Side-chain swaps in a minibinder against a bacterial pyrophosphokinase

The binder covers one helix of 2-amino-4-hydroxy-6-hydroxymethyldihydropteridine pyrophosphokinase from Gammaproteobacteria, along with parts of a neighboring strand and nearby loops. This surface mixes aliphatic side chains with charged ones, chiefly arginines.

Target sequence: MSTAITAYVGLGSNLDQPRRQIERAVVRLDLLPGCRVRAVSSLYRNPALQAPGVPPQPDFINAVAAVETRQGPLALLDALLGIEAEHQRRRDGVRWGPRTLDLDLLLYGQMQVEEPRLQVPHPELSQRPFVVHPLLEIAPGVRLPGAGALADAAAAVAADTLERIGAVAGFEHVSVQELA

Starting binder, a helical protein of 70 residues: MDYSGLSEDELNKEFFTLLKEFRREFDNEEGKRIYREAFEAYEEAESPEEMAKVLERLERIYEEAKAEQQ

This is the structural model for those sequences.
Amino acid sequence: MSTAITAYVGLGSNLDQPRRQIERAVVRLDLLPGCRVRAVSSLYRNPALQAPGVPPQPDFINAVAAVETRQGPLALLDALLGIEAEHQRRRDGVRWGPRTLDLDLLLYGQMQVEEPRLQVPHPELSQRPFVVHPLLEIAPGVRLPGAGALADAAAAVAADTLERIGAVAGFEHVSVQELA
Amino acid sequence: MDYSGLSEDELNKEFFTLLKEFRREFDNEEGKRIYREAFEAYEEAESPEEMAKVLERLERIYEEAKAEQQ
């Protein structure tokens, strides 16, 4: 019997109906072979990161998904890249347009992965409020391998630029329990 | 249900809500296949009218499958 691992995937979009891009991406994650989405955070709006020489960009919409997976971390990375490519190609009518979706592998169970193509935990995870707060929403007790509870690190990460803007359609957490 | 006349945003909300219900109720390989096919057809729809037809088809499949469980 293959063992399933919980991976956490960050989702971000600032083009071509960002909420819709995230909703579609969550379904594609859920459909991956040997994978099942178990939880999805609320959608958060946040300003794009400003960097020298980078033009201003629209606000991002961000979320985090908990994905139960039987795929290894590099195979899962390849699947995430495939979803990104599908979103870029399918929705803008041209094969190579601006990026419409970013997917990041944040955590893969308690593994530490250091490969040229993949670092897990994601190296900027604990410093980005648009990752930390959605992740803590769905996994408040989550631990970083070798570093302790994420919630303890999160106390220093400001969330004043984040706006919680609603649920991911079709994946409202606690929706069944809320009807009880 | 009649989905004609709904906006794209309204259709998206109804479709993904029904997908969630379908996926939860029929969590097996055949259910996953149907769910995938409905999602892919919805993604390929080129008008609200086509989107509504996909949604109606998934709703019929869902209701028939529920009836068989009873």
């Amino acid at each position: 019997m293959s063992t399933a691992i919980t991976a956490y995937v960050g989702l971000g979009s600032n083009l071509d109906q960002p909420r819709r891009q995230i909703e579609r991406a969550v379904v594609r994650l859920d459909l991956l072979p040997g994978c099942r989405v178990r939880a999805v955070s609320s959608l958060y709006r946040n300003p794009a990161l400003q960097a020298p020489g980078v033009p201003p960009q629209p606000d991002f919409i961000n979320a985090v998904a908990a994905v139960e997976t039987r795929q290894g971390p590099l195979a899962l990375l390849d699947a995430l890249l495939g979803i990104e490519a599908e979103h870029q190609r399918r929705r803008d009518g041209v094969r190579w347009g601006p990026r419409t979706l970013d997917l990041d592998l944040l955590l893969y169970g308690q593994m530490q992965v250091e490969e040229p193509r993949l670092q897990v935990p994601h190296p900027e995870l604990s410093q980005r409020p648009f990752v930390v707060h959605p992740l803590l929403e769905i996994a408040p007790g989550v631990r970083l391998p070798g570093a302790g509870a994420l919630a303890d690190a999160a106390a220093a990460v400001a969330a004043d630029t984040l706006e919680r803007i609603g649920a991911v359609a079709g994946f409202e957490h606690v929706s069944v329990q809320e009807l009880a | 249900m009649d989905y004609s006349g709904l906006s794209e945003d309204e259709l998206n909300k109804e479709f993904f809500t029904l997908l969630k219900e379908f996926r939860r109720e029929f969590d097996n390989e055949e259910g996953k296949r149907i769910y995938r096919e409905a999602f892919e057809a919805y993604e390929e729809a080129e008008s609200p009218e086509e989107m509504a037809k996909v949604l109606e088809r998934l709703e019929r499949i869902y209701e028939e499958a529920k009836a068989e469980q009873q």

All structures and effects on binding described here are computed predictions, plausible but not measured. Each variant is made from the best design so far and compared with it.

The first variant combines R23Q in the binder's first helix with Y42F and E43Y in its second. Binder Arg23 forms a salt bridge with target Asp30, Tyr42 grazes target Arg20, and Glu43 pairs with target Arg20, Arg24 and Arg28. Against the starting design, predicted binding is far worse. No reliable placement on the target emerges. Removing two charged partners at once is a likely cause, though the swaps cannot be judged separately.

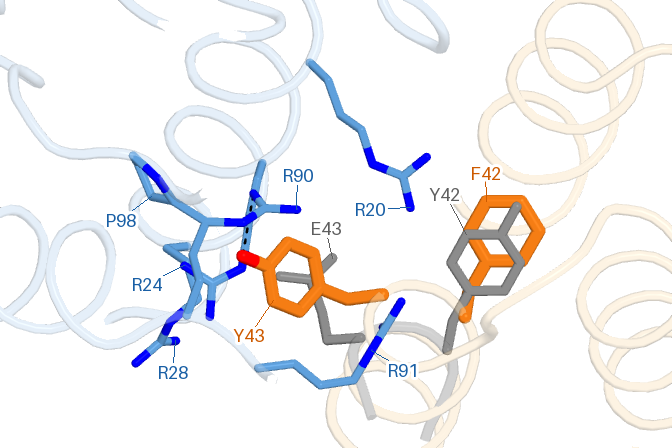
E43Y and Y42F near target Arg20, Arg24 and Arg28, with old side chains in gray, new ones in orange and target residues in blue. Each close-up shows one of several predicted models, with close polar atoms joined by dashes; only those that persist from model to model count as bonds in the text.

K32F replaces a second-helix lysine that lies against target Leu31 and hydrogen-bonds to the backbone of target Leu32. With this swap, the modeled association seems to improve. Phe32 gives up the hydrogen bond but keeps the Leu31 contact, and a ring probably covers that nonpolar side chain better than a flexible, charged lysine does. Binder Tyr35 slips off target Val27 in this model. K32F is carried forward.

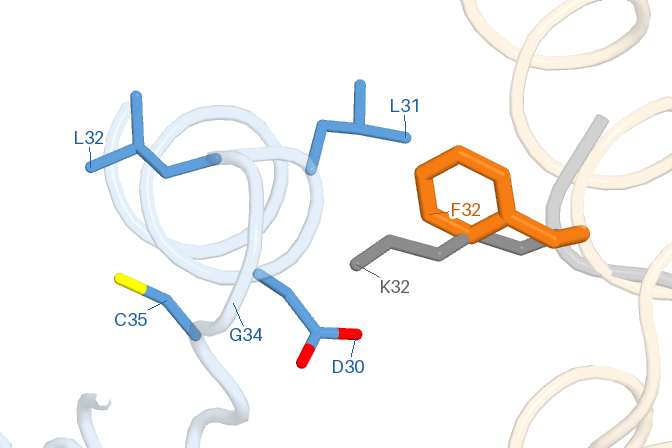
K32F beside target Asp30, Leu31 and Leu32.

The next variant carries E8D, D27E and M51E. Binder Glu8, in the first helix, pairs with target Arg20, and Asp27, in the following loop, pairs with target Arg36. Met51, in the third helix, has no stable contact. With these swaps, predicted affinity rises. Both salt bridges persist, and Glu51 finds no lasting partner. Elsewhere, binder Asp9 pairs with target Arg20, while Asn12 hydrogen-bonds to target Arg24 and Phe16 settles against it. Extra negative charge may suit this arginine-rich surface, but no single swap can be credited. All three are kept.

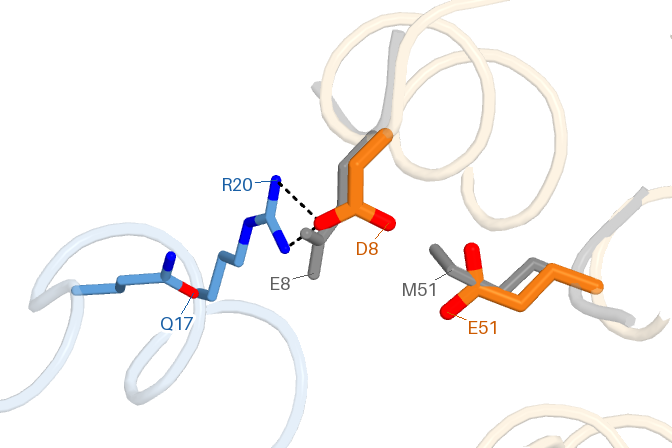
E8D and M51E with target Gln17 and Arg20.

R23M, E27N and Y35Q are tried together. Binder Arg23 pairs with target Asp30 and Glu27 with target Arg36, while Tyr35, in the second helix, lies across target Val27, Asp30 and Leu31 and hydrogen-bonds to Asp30. In the prediction, this variant looks like a far worse binder than the best design so far. The binder shifts: Met23 meets target Leu31, Asn27 has no regular partner, and Gln35 only brushes the surface. The combined loss of salt bridges and aromatic packing probably accounts for the decline.

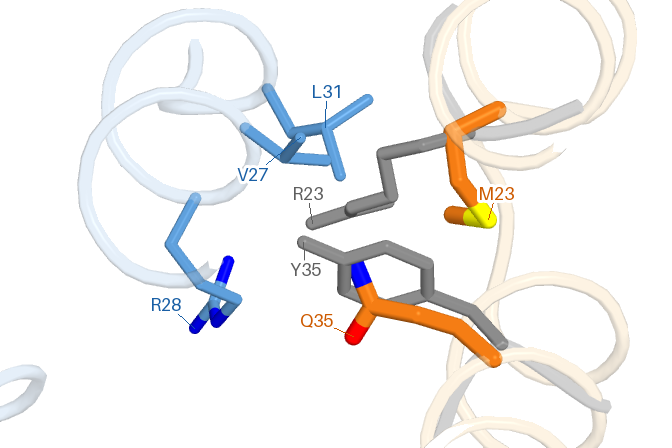
Y35Q and R23M near target Val27, Arg28 and Leu31, with the old binder superimposed on the new pose.

Another variant joins K20R, E27D and N28S. Binder Lys20, in the first helix, pairs with target Asp30 and rests on target Gly170 and Phe171. In the binder's loop, Glu27 pairs with target Arg36, and Asn28 makes no consistent contact. When these swaps are modeled, the stability of the complex is about unchanged. The new arginine keeps the lysine's contacts and hydrogen-bonds to the backbone of target Val37, but approaches the like charge of target Arg36. Asp27 retains the loop's salt bridge. Gains and losses, here and elsewhere, may cancel, and the swaps are not kept.

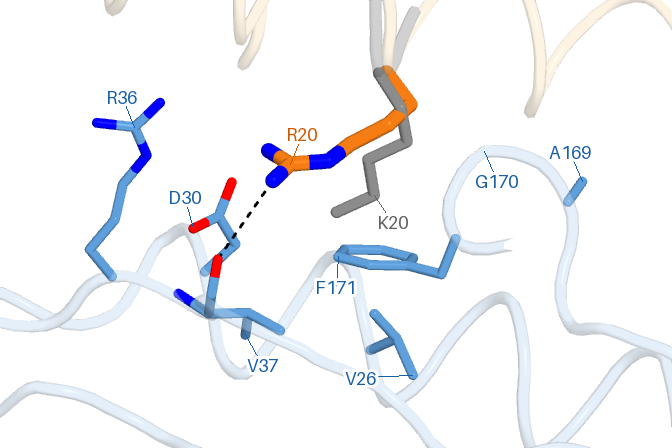
K20R among target Asp30, Arg36, Val37, Gly170 and Phe171.

K20M, R23Y and F39W alter both contacting helices. Binder Lys20 and Arg23 each pair with target Asp30, and Phe39, in the second helix, sits on target Val27, Leu31, Arg24 and Arg28. Predicted recognition of the target is far poorer than in the best design so far. The binder has no convincing bound position. Plausibly, Asp30 is left without a countercharge and tryptophan is too bulky for the phenylalanine's site.

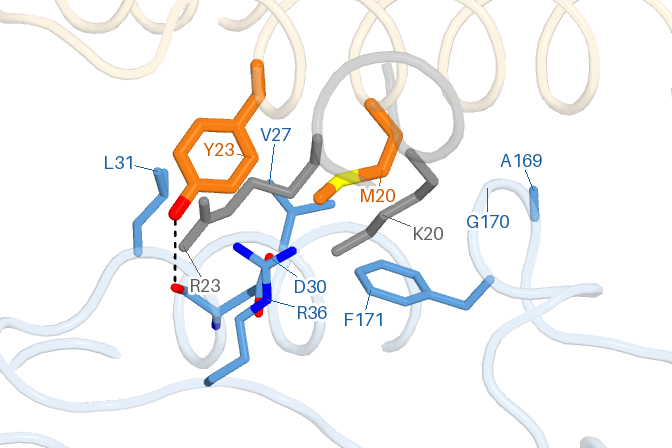
K20M and R23Y near target Asp30, Arg36, Gly170 and Phe171.

D9Y replaces a first-helix aspartate that forms a salt bridge with target Arg20. Relative to the best design so far, computed binding is worse. Tyr9 makes no sustained contact, and binder Asn12 loses its hydrogen bond to target Arg24. The swap appears to surrender a charge pair without gaining any packing.

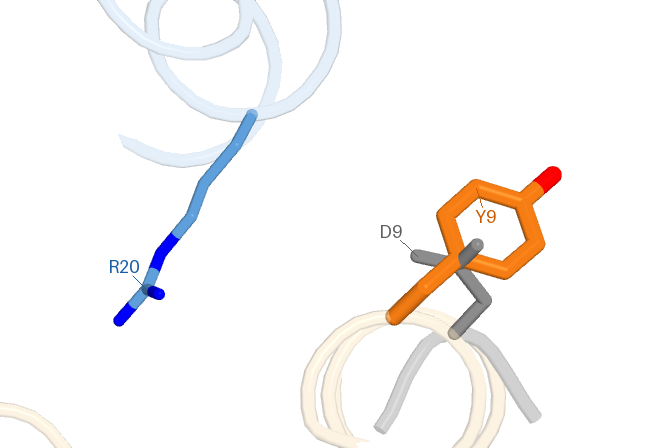
D9Y with target Arg20.

F39Y adds a hydroxyl to the binder ring that lies on target Arg24, Val27, Arg28 and Leu31. With it, the modeled association seems to deteriorate sharply. Tyr39 keeps Val27 and Leu31 but no longer rests on the arginines. Binder Phe16 also loses target Arg24, and Glu43 its salt bridge to target Arg28. The site probably lacks room for a polar tip on the ring, so neighboring contacts suffer too.

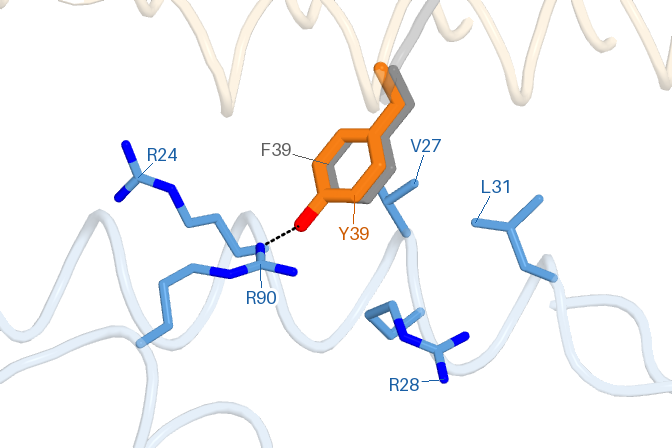
F39Y against target Arg24, Val27, Arg28 and Leu31.

F16L, Y35R and F39Q change the binder's aromatic residues around target Val27. Phe16 reaches that valine from the first helix, while Tyr35 and Phe39 cover both it and target Leu31 from the second. With these swaps, expected affinity falls steeply. No dependable complex is predicted. The rings likely form the nonpolar center of the interface, which smaller or polar side chains would struggle to reproduce.

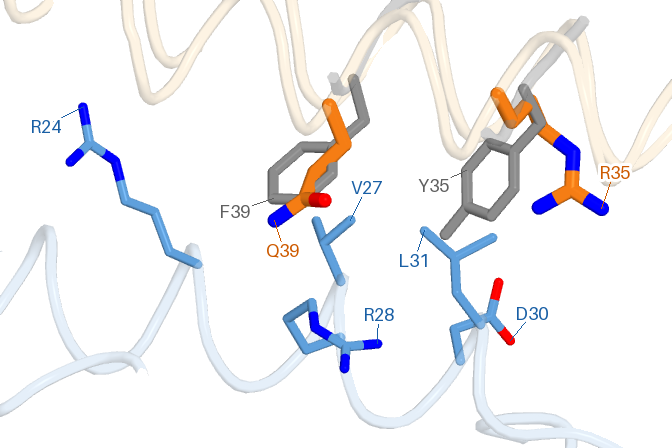
F39Q and Y35R near target Val27, Asp30 and Leu31.

Y35W enlarges the binder residue that spans target Val27, Asp30 and Leu31 and hydrogen-bonds to Asp30. This variant is predicted to be a much worse binder than the best design so far. Trp35 retains only Leu31, and binder Lys20 loses its salt bridge to Asp30. Aromatic character alone seems insufficient, as tyrosine's shape lets it pack and place its hydroxyl at the same time.

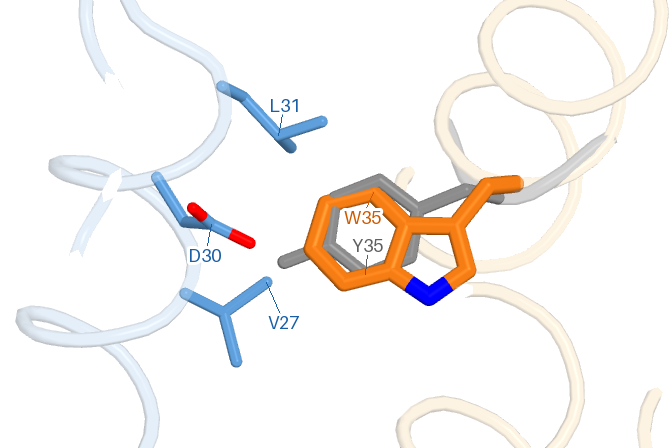
Y35W beside target Val27, Asp30 and Leu31.

E43F replaces the binder glutamate that leans on target Arg24 and pairs with both Arg24 and Arg28. When it is modeled, the complex is strongly destabilized. Phe43 still touches Arg24, but both salt bridges are gone, and contacts gained elsewhere do not compensate. These arginines appear to need an opposite charge more than added nonpolar surface.

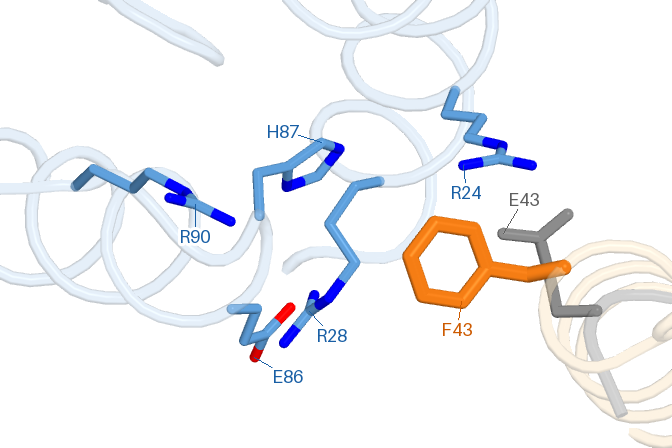
E43F near target Arg24, Arg28 and Arg90.

L19D puts an aspartate in place of the first-helix leucine that contacts target Val27. In this variant, computed recognition of the target is far poorer than in the best design so far. The prediction gives no trustworthy arrangement to inspect, but burying a carboxylate against valine would cost it its surrounding water and offer no polar partner in return.

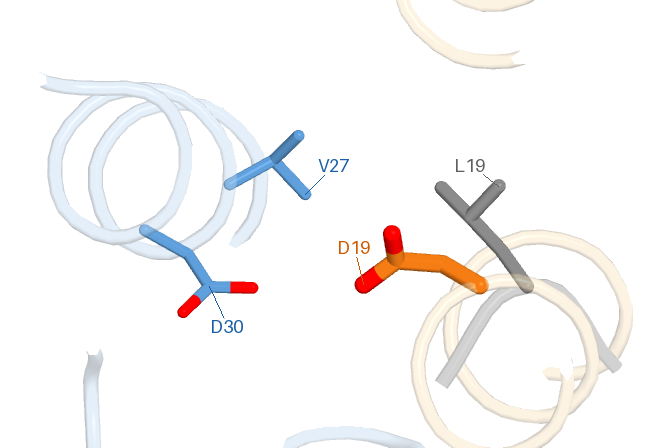
L19D with target Val27 and Asp30.

E43D shortens the binder side chain that pairs with target Arg24 and Arg28. Set against the best design so far, predicted binding is roughly equivalent. Asp43 no longer lies against Arg24 but preserves both salt bridges. Together with E43F, this suggests that charge matters more here than length. Glu43 stays.

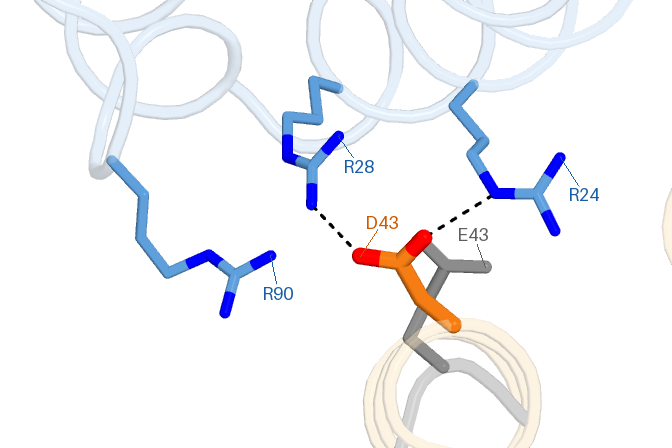
E43D near target Arg24, Arg28 and Arg90.

Y35G removes the binder side chain that covers target Val27, Asp30 and Leu31. With this swap, the computed association seems to weaken greatly. Gly35 only skims Leu31, and binder Leu19 loses its hold on Val27. The missing ring and hydrogen bond are the likely cause, and glycine may also loosen the helix.

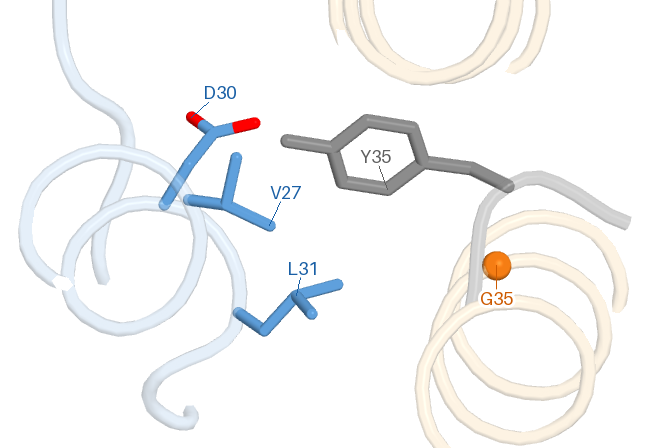
Y35G opposite target Val27, Asp30 and Leu31.

D8N, K20Q and E27D each alter a salt-bridging residue: binder Asp8 pairs with target Arg20, Lys20 with target Asp30, and Glu27 with target Arg36. With these swaps, predicted affinity rises. Asn8 hydrogen-bonds to target Gln17 instead, Gln20 leaves Asp30 but stays on target Gly170 and Phe171, and Asp27 keeps the loop's salt bridge. Target Arg20 also loses binder Asp9 and now engages Asn12 and Glu43. This rearranged polar network may fit better, although the contacts do not single out one swap. All three are carried forward.

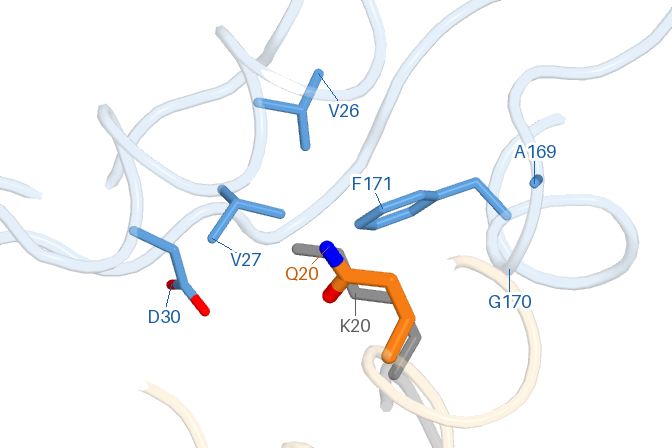
K20Q near target Asp30, Gly170 and Phe171.

This variant is the best overall. It has a confidently modeled interface and is predicted to bind far better than the starting design. Its net changes are E8N, K20Q, K32F and M51E, since position 27 has returned to aspartate.

Final binder sequence: MDYSGLSNDELNKEFFTLLQEFRREFDNEEGFRIYREAFEAYEEAESPEEEAKVLERLERIYEEAKAEQQ

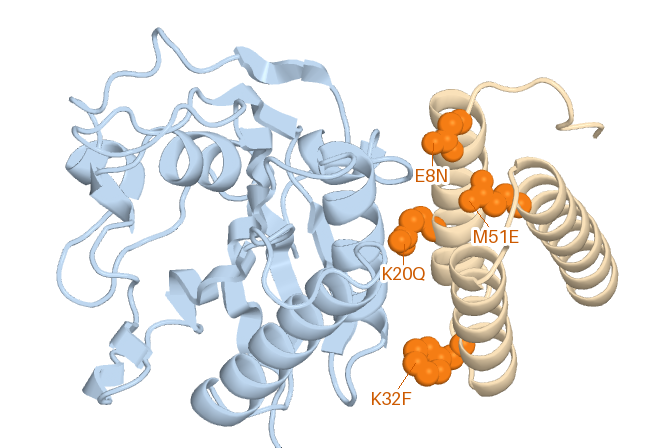
The final complex, with the target in pale blue, the binder in pale orange and side chains that differ from the start as orange spheres.

The predictions favor a binder that covers target Val27 and Leu31 with closely fitted, largely nonpolar side chains: Phe16, Leu19, Phe32, Tyr35 and Phe39. Around this center they favor complementary polar groups. Binder Arg23 and Tyr35 engage target Asp30, an acid of either length at position 27 pairs with target Arg36, and one at position 43 pairs with target Arg24 and Arg28. At the edge, neutral amides are compatible with positions 8 and 20, and binder Glu51 ends up paired with target Arg20, though these swaps are only tested in groups. The predictions argue against an acid at binder position 19, tryptophan or glycine at 35, a hydroxyl on the ring at 39, and aromatic replacements for the acids at 9 and 43. Every variant lacking Arg23 also fares much worse, but always alongside other swaps, so its own importance remains an inference.